Editing a nanobody against RusA

The target is the crossover junction endodeoxyribonuclease RusA from Gammaproteobacteria.

Target sequence: MYRLVLPFPPSNNTYYRHVDNKVVLSKKGRLYKADVAKVLESYGYARLMIDKPVICRLELYRPDKKKKWDSDNYFKGVYDSLSHAGFWVDDHLVVESQARKMEPDGLGRVVVNVDYDMGNTF

Starting nanobody, numbered sequentially along the chain: QVQLVESGGGLVQAGDSLRLSCAASGRTYLLQAMAWFRQAPGKEREFVAAIDLFDGSTYYADSVRGRFTISKDNAKNTVNLRMNSLKSEDTAIYYCAAGLPPITDISTLEAKMDYWGQGTQVTVSS

In silico complex, binder last:
Amino acid sequence: MYRLVLPFPPSNNTYYRHVDNKVVLSKKGRLYKADVAKVLESYGYARLMIDKPVICRLELYRPDKKKKWDSDNYFKGVYDSLSHAGFWVDDHLVVESQARKMEPDGLGRVVVNVDYDMGNTF
Amino acid sequence: QVQLVESGGGLVQAGDSLRLSCAASGRTYLLQAMAWFRQAPGKEREFVAAIDLFDGSTYYADSVRGRFTISKDNAKNTVNLRMNSLKSEDTAIYYCAAGLPPITDISTLEAKMDYWGQGTQVTVSS
Repeated sequence: MYRLVLPFPPSNNTYYRHVDNKVVLSKKGRLYKADVAKVLESYGYARLMIDKPVICRLELYRPDKKKKWDSDNYFKGVYDSLSHAGFWVDDHLVVESQARKMEPDGLGRVVVNVDYDMGNTF
Repeated sequence: QVQLVESGGGLVQAGDSLRLSCAASGRTYLLQAMAWFRQAPGKEREFVAAIDLFDGSTYYADSVRGRFTISKDNAKNTVNLRMNSLKSEDTAIYYCAAGLPPITDISTLEAKMDYWGQGTQVTVSS
């Protein structure tokens, strides 16, 4: 089981932008990816390279008091940034994803809980 | 890019109280731990107090337990050290430090601090 505290991510449609028939990483996306890499180095997880199926659960603490928002819009930035940082080999290893809205407390963040999949054979 | 600025140091008498503040600016959303360290002339820098910025857990060196209180302000990005019953042996430069990883072990905490302030002098006269 792994538990990471990362910066609150940009939404999926803010992490990428479309420019001249290309999909590119936005400025916010580039910053977020760099921030996550720095945090994982500090955790000592930058070369963990998990290569087994996992279950990933996000606990989303908004930095603001926005009341209307979709919890499932935040996976892409987190997963891409973790792959880039060397936490797992590839985010296709995530066999189950959950996101939960948490009560805001003024400290914007996402808590990422990762467990090995214990033989779900469906 | 986090900057830490200490304030509140000065010259006080033994038995007095003093409050140090540490203001963090920049990409403070990365921080998970803040701590105070101190260094007296000719001595190694030593741990004083630390706080987990998310769960609020606090940690103290034995030499200051019961006299010093670390707290985070409701206004984010500020951590305070209230120092009561000051002694001459508390005389030191006090450094604020902040880290990206959570606090797991005090004995390794100094090495895990990613950002440091310039320090503020506290002088306790008898």

Every structure and every change in binding here is a computed prediction, with no measurement behind it.

1. We begin with three edits to the nanobody: Tyr29 to Arg in CDR1, and Leu100 to Glu and Asp114 to Glu in CDR3. The variant is a poorer predicted binder than its parent, the starting design. In the parent, Tyr29 lies against the target's Pro7 and Asp35, hydrogen bonding to the latter. Leu100 rests on Lys38 and Ser42 of a target helix, and Asp114 grazes that serine. The variant has no reliable placement, so we can only suspect that charges suit these packing sites badly.

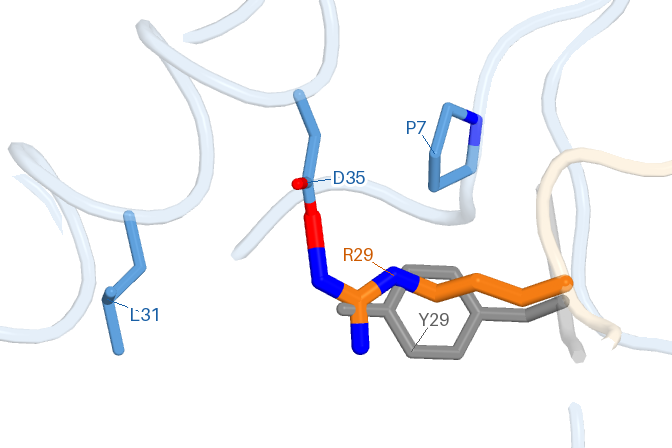
Tyr29 to Arg is shown with the old side chain in gray, the new one in orange, and the target's Pro7, Leu31 and Asp35 in blue. Dashes in these pictures mark polar contacts in a single prediction; the text goes by what most predictions agree on, which may be fewer bonds.

2. Next comes Tyr29 to Lys alone, which also gives a poorer predicted binder. Lysine might be expected to pair with the target's Asp35, as the tyrosine's hydrogen bond suggests, but no convincing complex emerges. Position 29 seems to disfavor a positive charge, even beside an acid.

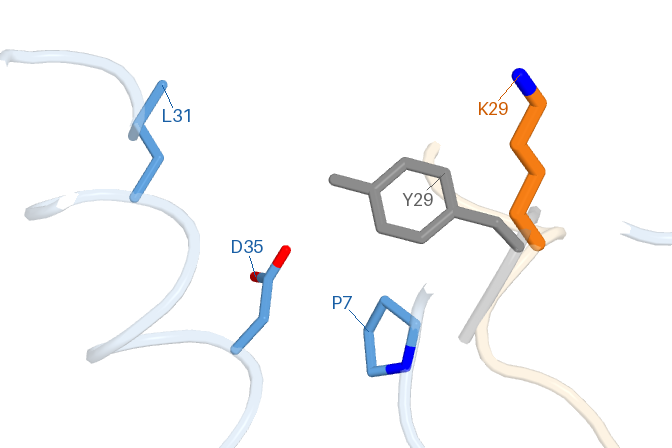
Tyr29 to Lys appears beside the target's Pro7, Leu31 and Asp35.

3. With Arg27 to Ser and Asp114 to His, we get a poorer predicted binder. The parent's Arg27, in CDR1, forms a salt bridge with the target's Asp35, though it also sits near the target's positive Lys38. Serine cannot make that bridge, a plausible cost, but the variant's position is uncertain and the histidine may contribute.

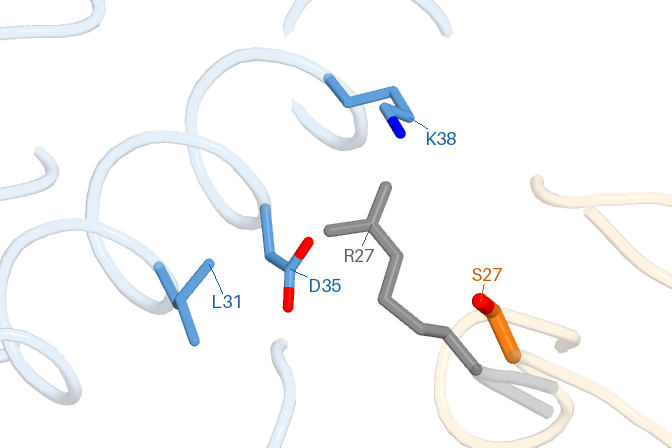
Arg27 to Ser is drawn with the target's Leu31, Asp35 and Lys38.

4. Now take Arg27 to Glu with Pro102 to Asn. This is a poorer predicted binder, and it cannot be placed with confidence. Glutamate could attract the target's Lys38, but would probably be repelled by its Asp35. Meanwhile, a polar amide replaces the CDR3 proline ring that rests on the target's Tyr43.

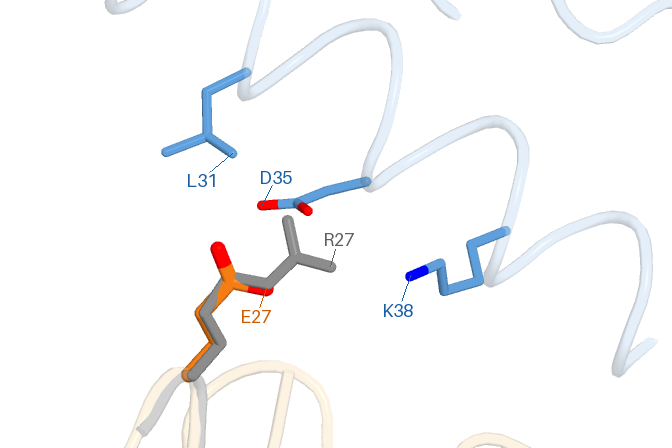
Arg27 to Glu is laid onto the parent's pose, near the target's Leu31, Asp35 and Lys38.

5. Combining Arg27 to Tyr, Leu100 to Ala and Asp114 to Glu yields a poorer predicted binder, so the starting design remains the parent. Lacking a dependable structure, we reason from the old contacts: tyrosine offers no charge to the target's Asp35, and alanine offers less surface to its Lys38 and Ser42.

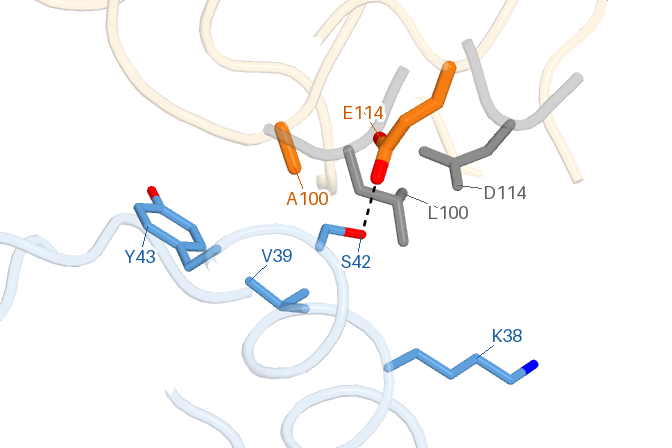
Leu100 to Ala and Asp114 to Glu appear with the target's Lys38, Val39, Ser42 and Tyr43.

6. The next variant carries Tyr29 to Met, Leu30 to Ile and Pro101 to Ala. It is a far better predicted binder and becomes the parent. Met29 keeps the target's Pro7 but leaves its Asp35, while Ile30 does the reverse. Ala101 retains proline's contact with the target's Ser42 and adds Tyr43. The nanobody's Met29 and Leu31 gain backbone hydrogen bonds to the target's Arg109. In CDR2, Phe54 trades the target's Leu107 for Tyr61 and Val111, and in CDR1, Arg27 escapes the like charge of the target's Lys38. The loops seem to settle into a closer fit, though no single edit can take the credit.

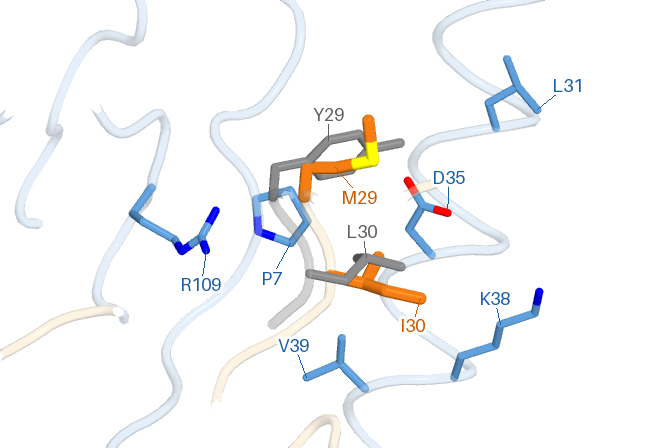
Tyr29 to Met and Leu30 to Ile are shown among target residues including Pro7, Asp35 and Arg109.

7. Met29 to Tyr, a reversion, comes with Gln32 to Met. The result is a much poorer predicted binder, with no trustworthy pose. The parent's Gln32 lies against the target's Val5 and Tyr43, hydrogen bonding to the valine's backbone and to the tyrosine. Methionine lacks the amide for those bonds, which may explain the loss, although the returning ring at position 29 could also disturb the fit.

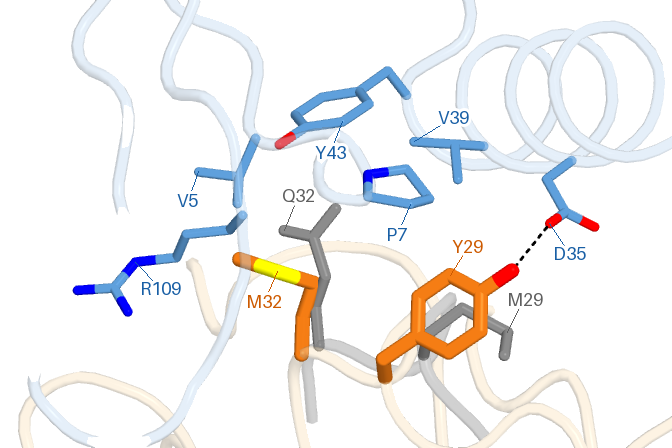
Met29 to Tyr and Gln32 to Met appear with target residues including Val5, Pro7, Tyr43 and Arg109.

8. Ile30 to Val, Leu53 to Tyr and Pro102 to Ser together make a far poorer predicted binder. Val30 keeps the target's Asp35 and adds Pro7, while position 53 still only brushes the target's Leu107. Ser102 hydrogen bonds to the target's Tyr43 instead of packing against it, and the backbone bonds to the target's Arg109 disappear. Apparently the new contacts do not repay the lost ones.

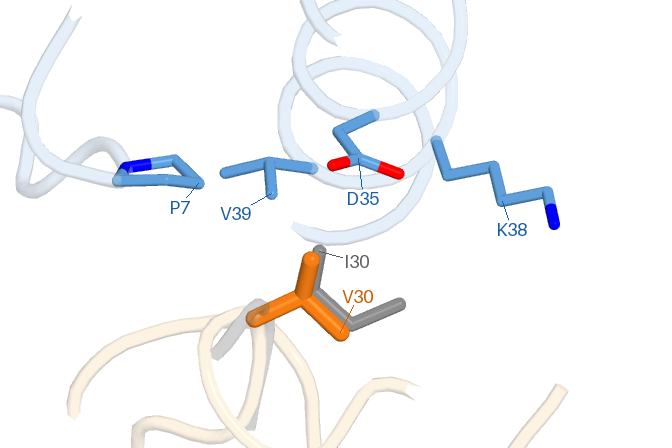
Ile30 to Val is drawn with the target's Pro7, Asp35, Lys38 and Val39.

9. We turn to Arg27 to Leu with Leu100 to Met, and find a much poorer predicted binder. The parent's Arg27 leans on the target's Leu31 and pairs with its Asp35, while Leu100 covers the target's Lys38 and Ser42. Losing the salt bridge or leucine's branched shape could be responsible, but the modelled complex is too uncertain to say.

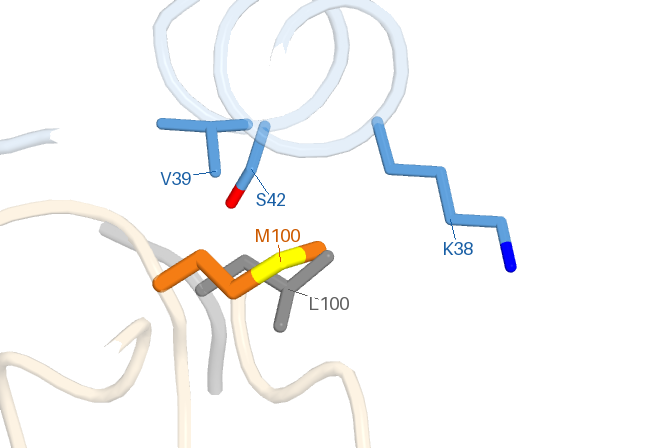
Leu100 to Met appears beside the target's Lys38, Val39 and Ser42.

10. Pro102 to Ile and Thr108 to Gly, both in CDR3, give a better predicted binder, which becomes the parent. Ile102 sits against the target's Tyr43 as proline did, and position 108 makes no lasting contact before or after. Phe54 regains the target's Leu107, but Met29 leaves the target's Pro7, and the backbone bonds to its Arg109 vanish. Isoleucine may cover the aromatic ring better, or glycine may relax the loop; the contacts alone do not explain the gain.

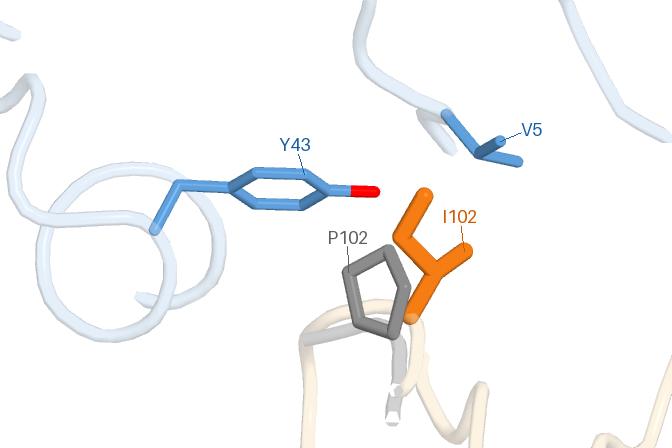
Pro102 to Ile is shown with the target's Val5 and Tyr43.

11. Now we have Gln32 to Asn, Ile102 to Gly and Ala111 to Lys. This variant is a poorer predicted binder. The shorter Asn32 still holds the target's Val5 and gains a hydrogen bond to its Arg109, but loses its Tyr43. Gly102 scarcely reaches that tyrosine, and position 111 stays out of steady contact. The backbone bonds to the target's Arg109 return without rescuing the variant, suggesting that covering the tyrosine matters more.

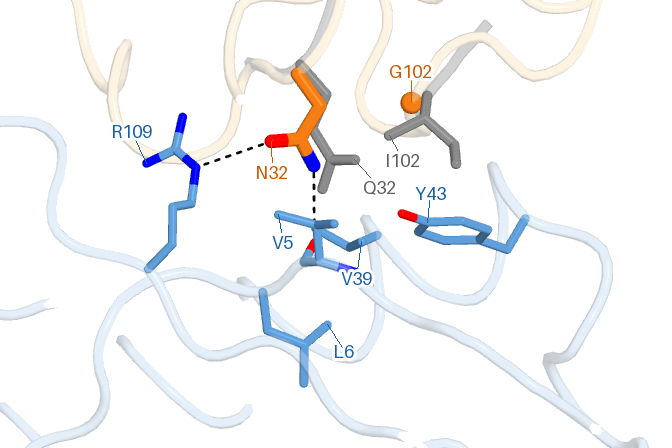
Gln32 to Asn and Ile102 to Gly appear with target residues including Val5, Tyr43 and Arg109.

12. From Met29 to Gln, Ala101 to Pro and Ile102 to Gly comes a far poorer predicted binder, without a credible placement. Met29 has no stable contact in the parent, whereas Ala101 and Ile102 both meet the target's Tyr43. Disrupting that nonpolar packing is a likely cause, though the edits cannot be separated.

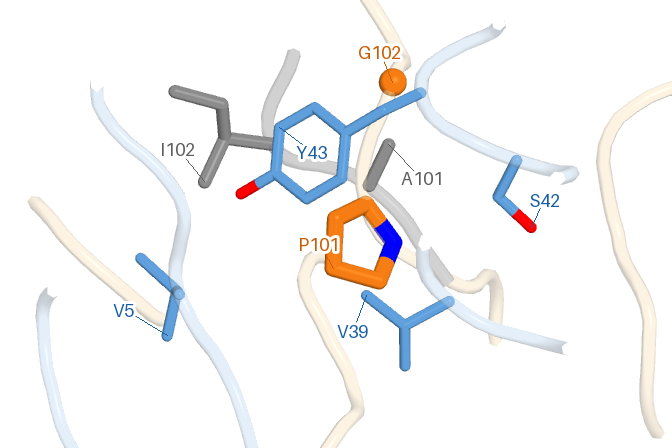
Ala101 to Pro and Ile102 to Gly are drawn with the target's Val5, Val39, Ser42 and Tyr43.

13. Asp114 to Tyr, on its own, makes a better predicted binder and is carried forward. In the parent, the aspartate hydrogen bonds to the target's Ser42. Tyrosine instead lies against the target's Lys38, and Ile30 gains contacts with that lysine and the neighboring Val39. Here one edit does earn the credit, perhaps because an aromatic ring complements both the hydrocarbon stem and the charged tip of lysine.

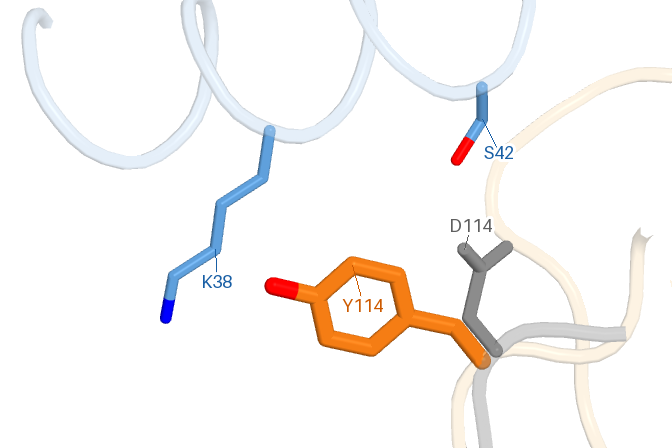
Asp114 to Tyr is shown beside the target's Lys38 and Ser42.

14. Pair Leu100 to Thr with Ala101 to Met, and the variant is a much poorer predicted binder. The parent's Leu100 covers the target's Lys38 and Val39; threonine keeps only the valine and hydrogen bonds to the target's Ser42. Met101 touches the target's Ser42 and Tyr43 as alanine did, and the nanobody's Tyr115 gains a hydrogen bond to the target's Lys38. Lost packing at 100, or crowding at 101, may outweigh these polar additions.

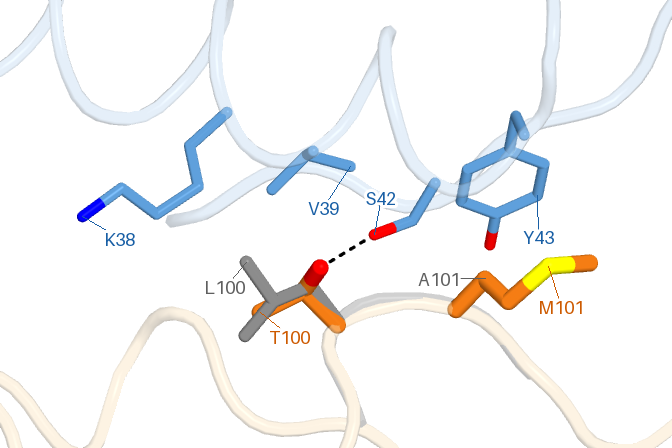
Leu100 to Thr and Ala101 to Met appear with the target's Lys38, Val39, Ser42 and Tyr43.

15. Phe54 to Tyr, Leu100 to Ile and Tyr114 to Leu produce a far poorer predicted binder, and the parent stays. Its Phe54 nestles against the target's Val5, Leu107 and Arg109, where an added hydroxyl might fit badly. The other edits both reshape side chains that lie on the target's Lys38. With no reliable pose for the variant, either explanation is tentative.

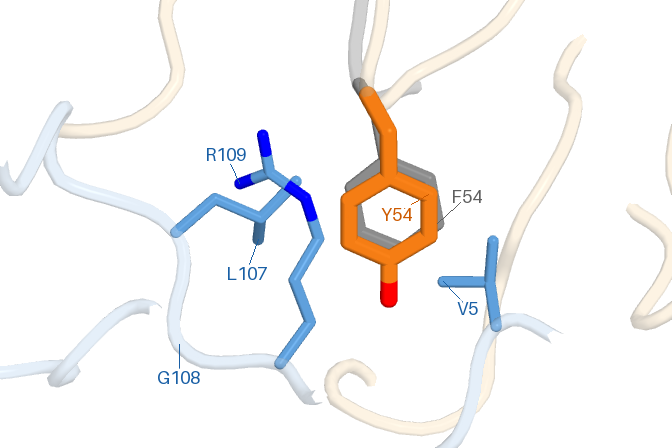
Phe54 to Tyr is drawn with the target's Val5, Leu107, Gly108 and Arg109.

The best design overall is variant 13, a far better predicted binder than the start, with a confidently modelled interface. It carries Tyr29 to Met, Leu30 to Ile, Pro101 to Ala, Pro102 to Ile, Thr108 to Gly and Asp114 to Tyr.

Final sequence: QVQLVESGGGLVQAGDSLRLSCAASGRTMILQAMAWFRQAPGKEREFVAAIDLFDGSTYYADSVRGRFTISKDNAKNTVNLRMNSLKSEDTAIYYCAAGLAIITDISGLEAKMYYWGQGTQVTVSS

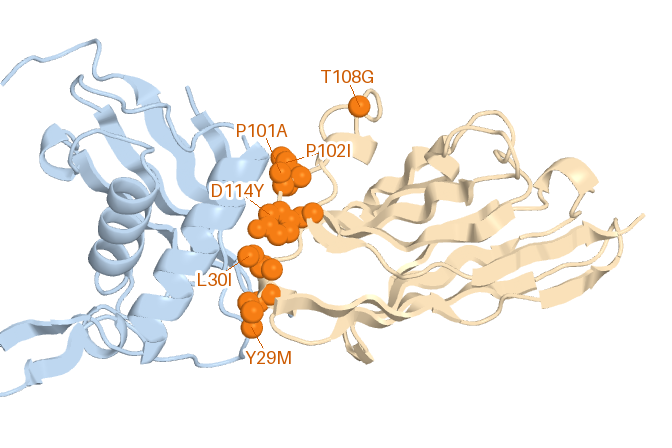
The whole final complex shows the target in pale blue and the nanobody in pale orange, with side chains that differ from the start as orange spheres.

So what does this target want? The predictions favor nonpolar and aromatic cover along its helix from Asp35 to Tyr43. The nanobody supplies aliphatic Ile30 and Leu100 against the target's Lys38 and Val39, aromatic Tyr114 against the same lysine, and small Ala101 beside larger Ile102 against the target's Tyr43. Away from the helix, Phe54 puts a nonpolar ring on the target's Val5, Leu107 and Arg109.

The predictions also favor keeping two polar anchors: positive Arg27 for the target's Asp35, and Gln32, whose amide reaches both the target's Val5 backbone and its Tyr43. They disfavor a positive charge at nanobody position 29, replacing Leu100, putting glycine or a small polar residue at 102, and trading packing for extra hydrogen bonds. Most of these preferences are inferred from combined edits; only those against Lys29 and for Tyr114 rest on an edit made alone.